Residue replacements in a nanobody against an Enterococcus DUF7736 protein

The target is a DUF7736 domain-containing protein from Enterococcus, possibly just one domain of it: MTDQEKVIFSAYTSIYISSNISAMHEYIESKIKRTLFSHELIDPEVQKEIREKVSSDYNKIDVTERKKVERALYE

The starting nanobody, numbered sequentially rather than by an antibody scheme: QVQLQESGGGLVQAGGSLRLSCAASRSVFLIVQWNWYRQPPGMQRELVATIKRRGRTNYADSVKGRFTISRDRARNTVYLQMNSLKPEDTGVYYCNAKDVNNVLKNSDGYWGQGTQVTVSS

Here is the predicted structure of the unmutated complex.
């Protein structure tokens, strides 16, 4: 999983697996096409918008690696 | 890098109890799994207990019902409560932690220096 894929994964799941918060912030803004304030990241409605906008990129992550990390995070 | 520091080992009589602690330093990456291993005298290191990020636990058959792994998220510390200790539980106990990169790369993760547990009859 590349650094950019970790950013995409973090944006989709709302669980940070990347150390680069600035890159995740910029990526999300590029997908939702508006300024993102830090307090919005915990808003369920904003989280849903982010998931919808990043889902195409998320689904391109290798499924084996994606599921391995998902199991690690949710078990 | 994560540094792990075990404590709480010692000499105890059979039937007794000990609680091991493993304090973790600040980590750059999210830690997703913690393990306790032990190395009995003259034997290979063996997995004793596992705790996952969301609390799922797993135990070696030899310790089920006697040992409990737990986490204090606020103190970034993992514990092993060891009850009904037996002489065969004697060994060096090691804390082990895996971050997301360790999981992705299938690497061993980070190890503590170990703490001696000796159970006398």
């Amino acid at each position: 999983m590349t650094d950019q894929e970790k950013v995409i994964f973090s944006a989709y799941t709302s669980i940070y697996i990347s150390s680069n918060i600035s890159a995740m912030h910029e990526y999300i803004e590029s997908k939702i096409k508006r300024t993102l304030f830090s307090h919005e990241l915990i808003d369920p409605e904003v989280q849903k918008e982010i998931r919808e906008k990043v889902s195409s990129d998320y689904n391109k992550i290798d499924v084996t690696e994606r599921k391995k990390v998902e199991r690690a995070l949710y078990e | 890098q994560v540094q792990l520091q075990e404590s709480g080992g010692g000499l105890v009589q059979a039937g007794g109890s000990l609680r091991l602690s493993c304090a973790a330093s600040r980590s750059v990456f999210l830690i997703v799994q913690w393990n306790w291993y032990r190395q009995p005298p003259g034997m290979q290191r063996e997995l004793v207990a596992t705790i996952k990020r969301r609390g799922r636990t797993n135990y070696a058959d030899s310790v089920k019902g006697r040992f409990t792994i737990s986490r204090d998220r606020a103190r970034n510390t993992v514990y092993l409560q060891m009850n009904s200790l037996k002489p065969e539980d004697t060994g060096v106990y090691y804390c082990n932690a895996k971050d997301v990169n360790n999981v992705l790369k299938n690497s061993d993760g980070y190890w503590g220096q170990g703490t001696q547990v000796t159970v006398s009859s």

All structures and outcomes here come from prediction, and none rests on a measured affinity.

The first mutant is Gly55Arg, in the binder's CDR2, where glycine only grazes the target's Glu75. The replacement is predicted to be very harmful, and the mutant cannot be placed reliably on the target. The loop may need glycine's backbone freedom, or lack room for arginine.

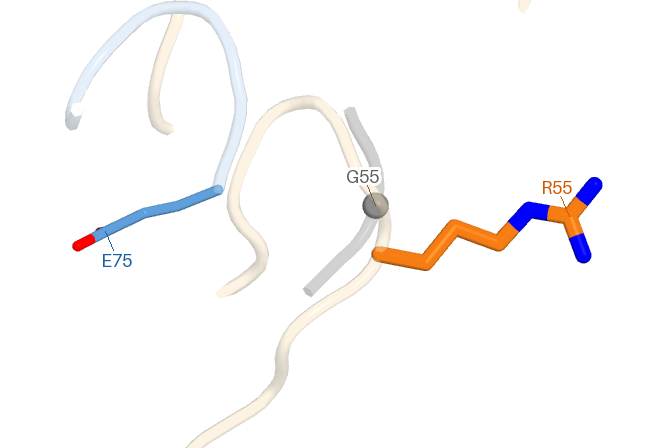
Gly55Arg beside target Glu75, with the old side chain gray, the new one orange and target residues blue. Here and below, any dashes link polar atoms that lie close in one sampled model; the text goes by what most predictions agree on, which may be fewer bonds.

Val103Ser alters a CDR3 valine that rests against the target's helical Lys68 and Ala72. The result is a large predicted loss, with no dependable binding arrangement. Serine probably offers too little nonpolar surface to cover alanine and the hydrocarbon stem of lysine.

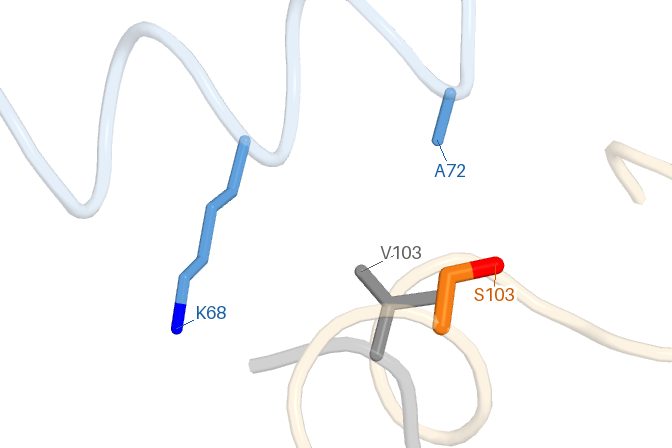
Val103Ser with target Lys68 and Ala72.

In CDR1, Leu30Val shortens a side chain that lightly brushes the target's Ile15, Tyr16 and Leu73. This is computed to be unfavorable. Val30 settles against Leu73, and the binder's Phe29 gains contact with target Ile17. These added contacts do not explain the loss.

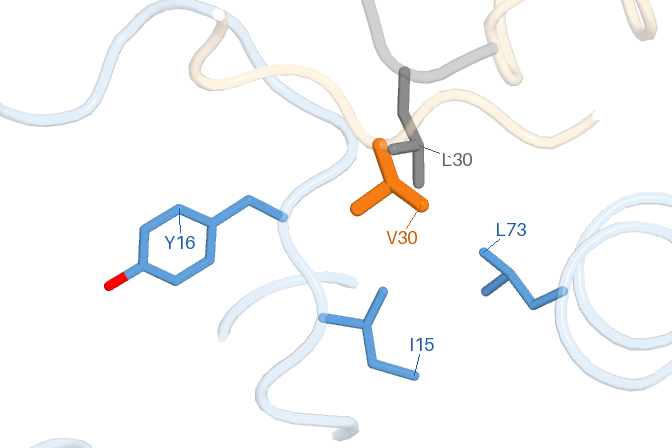
Leu30Val with target Ile15, Tyr16 and Leu73.

Val103Asp puts a negative charge in place of the valine lying on target Lys68 and Ala72. The predicted loss is large, and the model finds no convincing complex. Aspartate could in principle pair with lysine, but together with the serine result, this suggests a site that needs nonpolar contact.

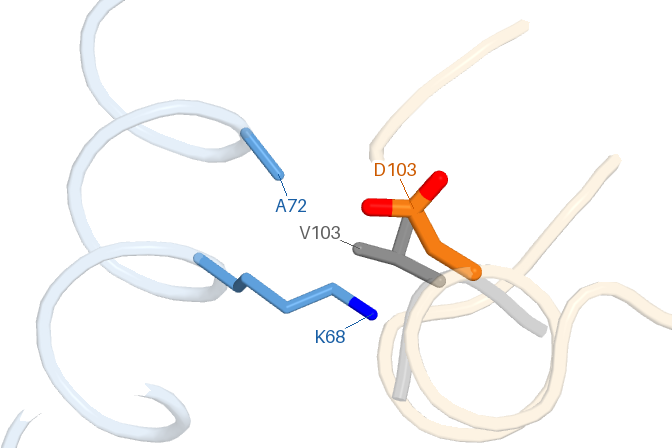
Val103Asp with target Lys68 and Ala72.

Arg54Tyr changes a CDR2 residue that leans on the target's Tyr74 and Glu75 and shares a main-chain hydrogen bond with Glu75. It is predicted to be harmful. The mutant's placement is uncertain, so no new contacts can be trusted. A rigid ring may fit poorly at this end of the target.

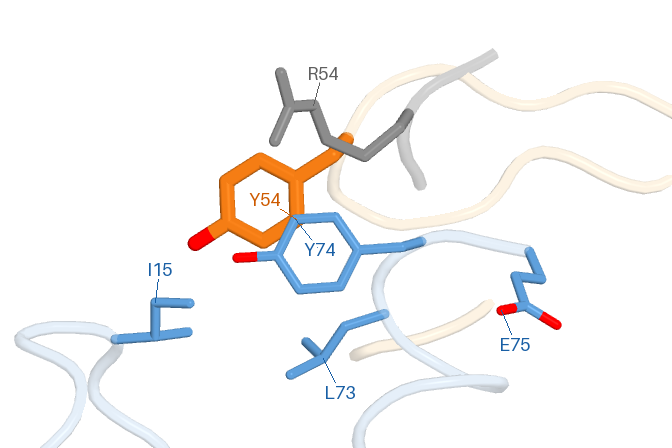
Arg54Tyr with target Ile15, Leu73, Tyr74 and Glu75.

Val28Pro replaces a CDR1 valine that hardly reaches the target's Ser19. The replacement is predicted to be helpful, and this mutant becomes the incumbent, the best design so far. Pro28 hydrogen-bonds to Ser19 through its backbone. Nearby, the binder's Phe29 meets target Lys6, while Leu30 lies against target Ile17 and forms a main-chain hydrogen bond with it. Proline restricts backbone rotation, so it plausibly holds CDR1 in a shape that matches this target loop.

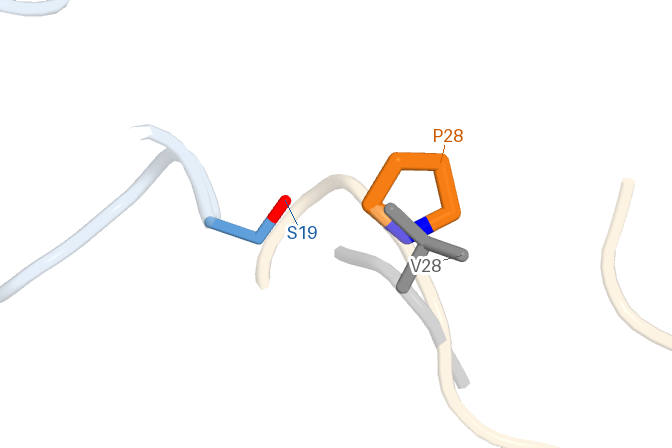
Val28Pro with target Ser19.

On the new incumbent, Arg54Glu reverses the charge of the residue touching target Tyr74 and Glu75. It is computed to be strongly unfavorable, and no credible complex emerges. Repulsion is a likely cause, since Glu75 is acidic and, as the last residue of the modelled chain, may also present a terminal carboxylate.

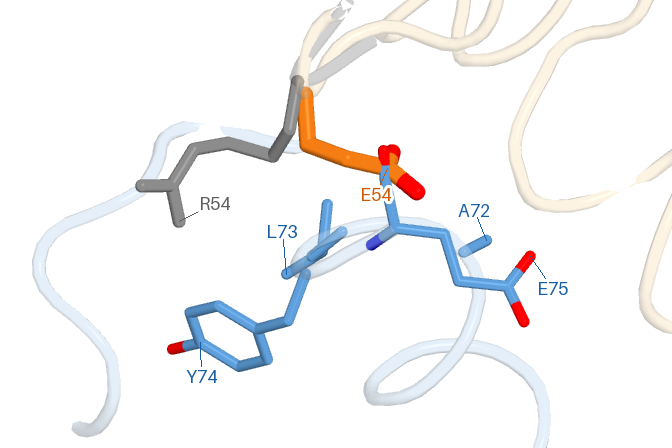
Arg54Glu laid onto the earlier design's pose, with target Ala72, Leu73, Tyr74 and Glu75.

Arg54Ser puts a small polar residue at the same contact with target Tyr74 and Glu75. This brings a predicted gain and is carried forward alongside Pro28. Ser54 hydrogen-bonds to the backbone of Glu75. Meanwhile the binder's Lys52 loses its packing and salt bridge with Glu75, and Arg53 loses its hydrogen bond to the target's Leu73 backbone. The contacts alone do not account for the gain, though a compact hydroxyl may suit the chain end better than a long side chain.

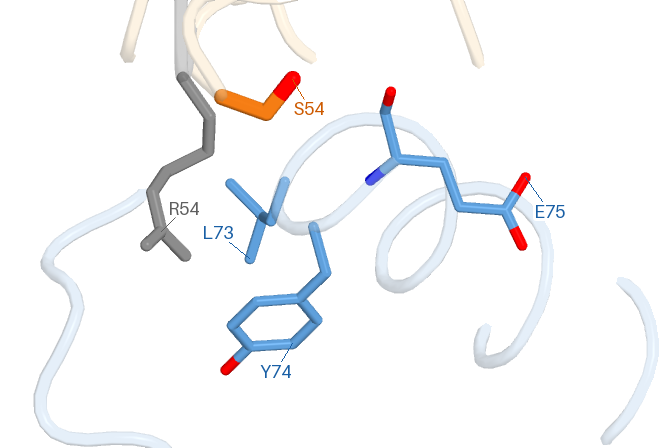
Arg54Ser with target Leu73, Tyr74 and Glu75.

Pro28Ser exchanges the proline whose backbone bonds to target Ser19 for a more flexible residue. The outcome is a predicted loss. Ser28 makes no lasting contact, the binder's Phe29 leaves target Lys6 and Ser18, and Leu30 loses its main-chain bond to Ile17. The binder's Arg53 regains packing and a hydrogen bond at target Leu73, which apparently cannot make up for a loosened CDR1.

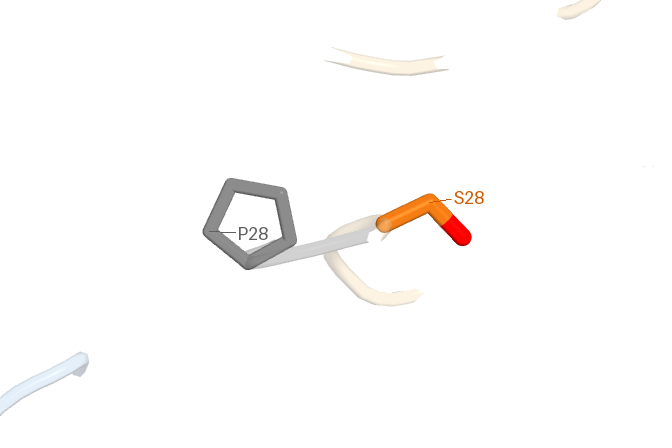
Pro28Ser, with the old binder laid onto the new pose and no target residue close enough to draw.

Ser54His puts a ring in place of the serine bonded to the target's Glu75 backbone. Against the incumbent, it is computed to be unfavorable. His54 keeps a hydrogen bond to that backbone and adds contact with Tyr74 and Glu75, while the binder's Arg53 again packs and hydrogen-bonds at target Leu73. The richer contacts leave the loss unexplained, although it fits a preference for less bulk here.

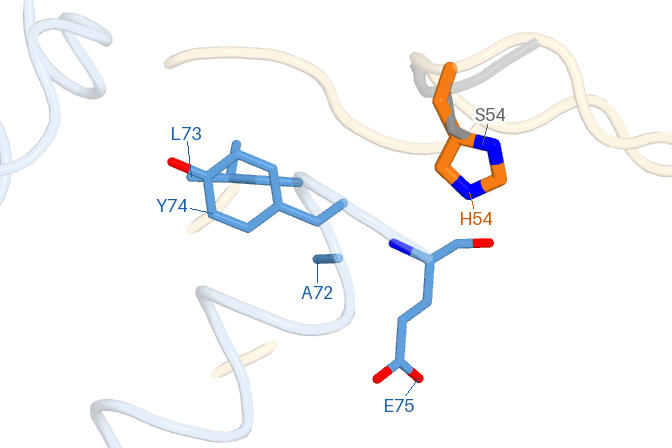
Ser54His with target Ala72, Leu73, Tyr74 and Glu75.

Pro28Leu swaps the proline at target Ser19 for a larger hydrophobic residue. A large predicted loss follows. Leu28 finds no stable partner, the binder's Leu30 loses its hold on target Ile17, and Phe29 shifts from Lys6 to Ile17. The binder's Arg53 picks up contact with target Leu73. With valine, serine and leucine all behind proline, backbone shape seems to matter more at position 28 than hydrophobicity.

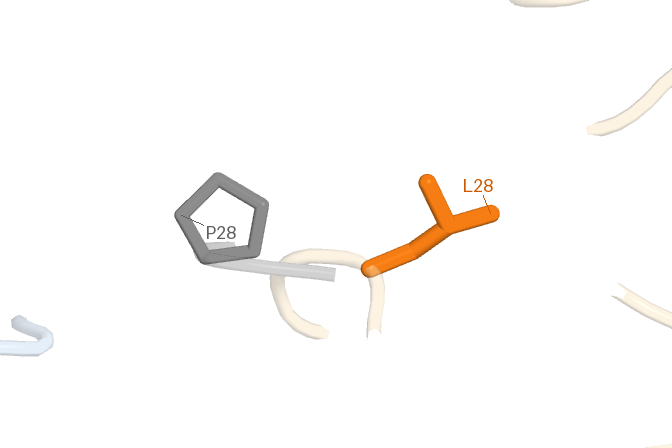
Pro28Leu, with the old binder laid onto the new pose and no target residue near enough to show.

Arg53Tyr changes a CDR2 arginine that, in the incumbent, rests on the target's Ile15. It is computed to be favorable and joins Pro28 and Ser54 in the incumbent. Tyr53 keeps the Ile15 contact and also reaches Leu73. A broad aromatic ring probably covers these hydrophobic side chains better than a flexible, charged arginine does.

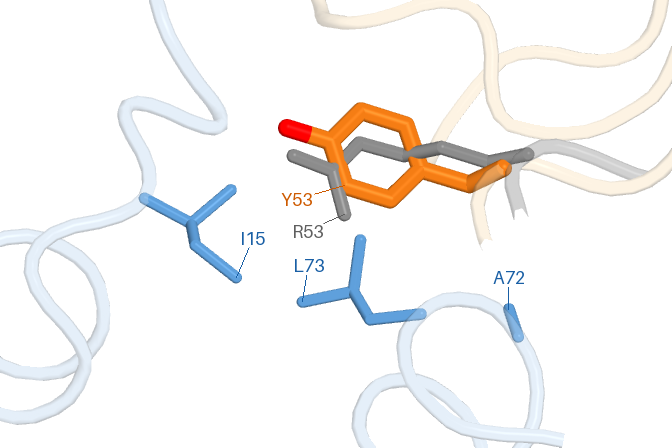
Arg53Tyr with target Ile15, Ala72 and Leu73.

Ser54Gly removes the side chain from the residue that hydrogen-bonds to the target's Glu75 backbone. The replacement is predicted to be harmful. The bond disappears, and Gly54 only skims target Leu73. Small size is apparently not enough, and serine may contribute through both its hydroxyl and a less mobile backbone.

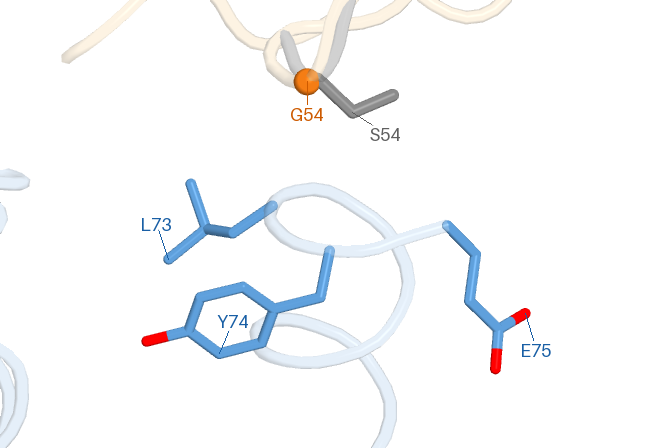
Ser54Gly with target Leu73, Tyr74 and Glu75.

Back in CDR3, Leu104Tyr enlarges a side chain nestled against the target's Met1, Glu65 and Val69. The predicted loss is large, and the model cannot settle on a trustworthy complex. Tyrosine's long, rigid side chain may not fit the space that leucine occupies.

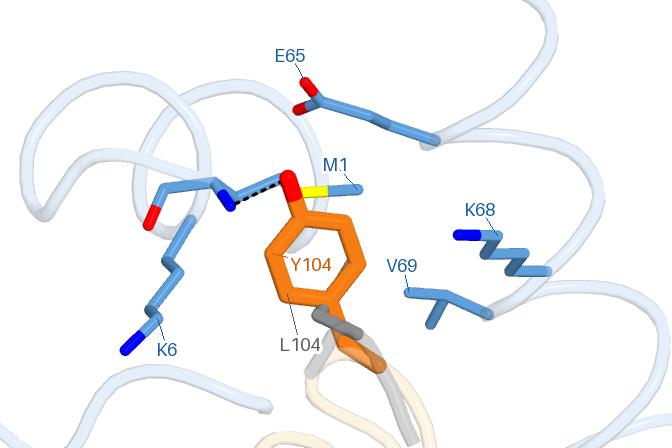
Leu104Tyr with target Met1, Lys6, Glu65, Lys68 and Val69.

Leu30Val returns in a different setting, since the incumbent's Leu30 now lies against target Ile17 and pairs with its backbone. This time it is predicted to be very harmful. Val30 still touches Ile17 but lacks the main-chain bond, while the binder's Pro28 loses its bonding to target Ser19 and Phe29 leaves Ser18. Valine branches close to the backbone and may disturb the whole CDR1 segment, which could cost more now that the segment is engaged.

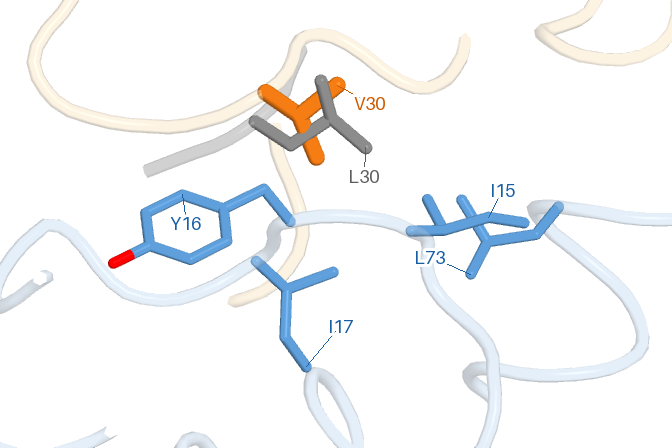
Leu30Val with target Ile15, Tyr16, Ile17 and Leu73.

Leu104Val shortens the leucine that contacts target Met1, Glu65 and Val69. It is predicted to be harmless, with no clear gain, so the incumbent keeps leucine. Val104 stays against Glu65, gives up Met1 and Val69, and hydrogen-bonds to target Lys68 through its backbone. That bond may offset the lost packing, and the site seems to accept a smaller aliphatic residue more readily than an aromatic one.

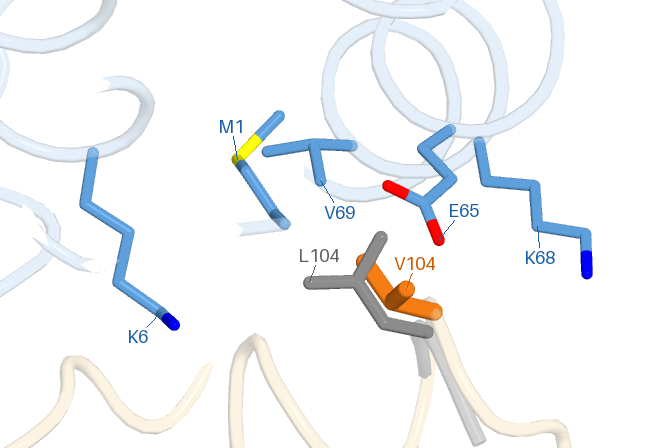
Leu104Val with target Met1, Lys6, Glu65, Lys68 and Val69.

The best design overall carries Val28Pro, Arg53Tyr and Arg54Ser. It shows a large predicted gain over the start, and its interface is modelled with confidence. Its sequence is: QVQLQESGGGLVQAGGSLRLSCAASRSPFLIVQWNWYRQPPGMQRELVATIKYSGRTNYADSVKGRFTISRDRARNTVYLQMNSLKPEDTGVYYCNAKDVNNVLKNSDGYWGQGTQVTVSS

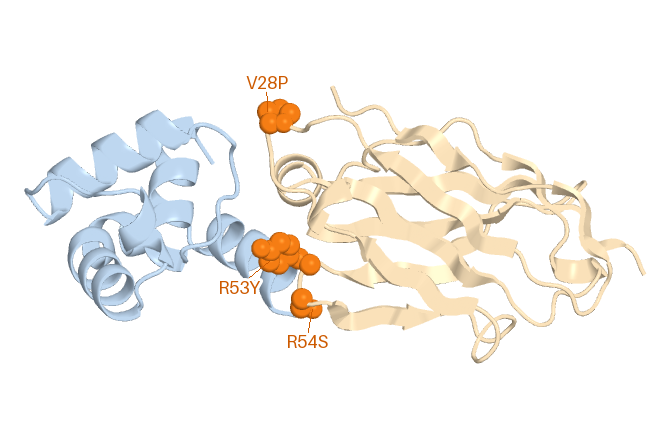
The final complex, with the target pale blue, the binder pale orange and side chains that differ from the start as orange spheres.

The predictions favor a binder whose CDR1 follows the target loop from Ile17 to Ser19. That means proline at binder position 28, bonding to Ser19 through its backbone, and leucine at 30, packing and pairing with Ile17. Between them, Phe29 rests on target Lys6 and Ser18. Serine or leucine at 28 and valine at 30 are disfavored.

In CDR2, they favor tyrosine at 53 over target Ile15 and Leu73, a small hydrogen-bonding serine at 54 beside the Glu75 backbone, and glycine rather than arginine at 55. Position 54 fares worse with long, ring-bearing or acidic side chains, or with none. The starting salt bridge from binder Lys52 to Glu75 appears dispensable.

In CDR3, they favor modest aliphatic side chains against the target helix: valine at 103 on Lys68 and Ala72, and leucine or valine at 104 near Glu65. Serine or aspartate at 103 and tyrosine at 104 are best avoided. The remaining modelled contacts come from binder Val32 on target Ala72, Arg56 bonded to the Glu75 backbone, Val100 on Ile17 and Val69, and Asn101 bonded to Lys6. These binder residues, like Phe29, are never varied, so their preferences remain untested.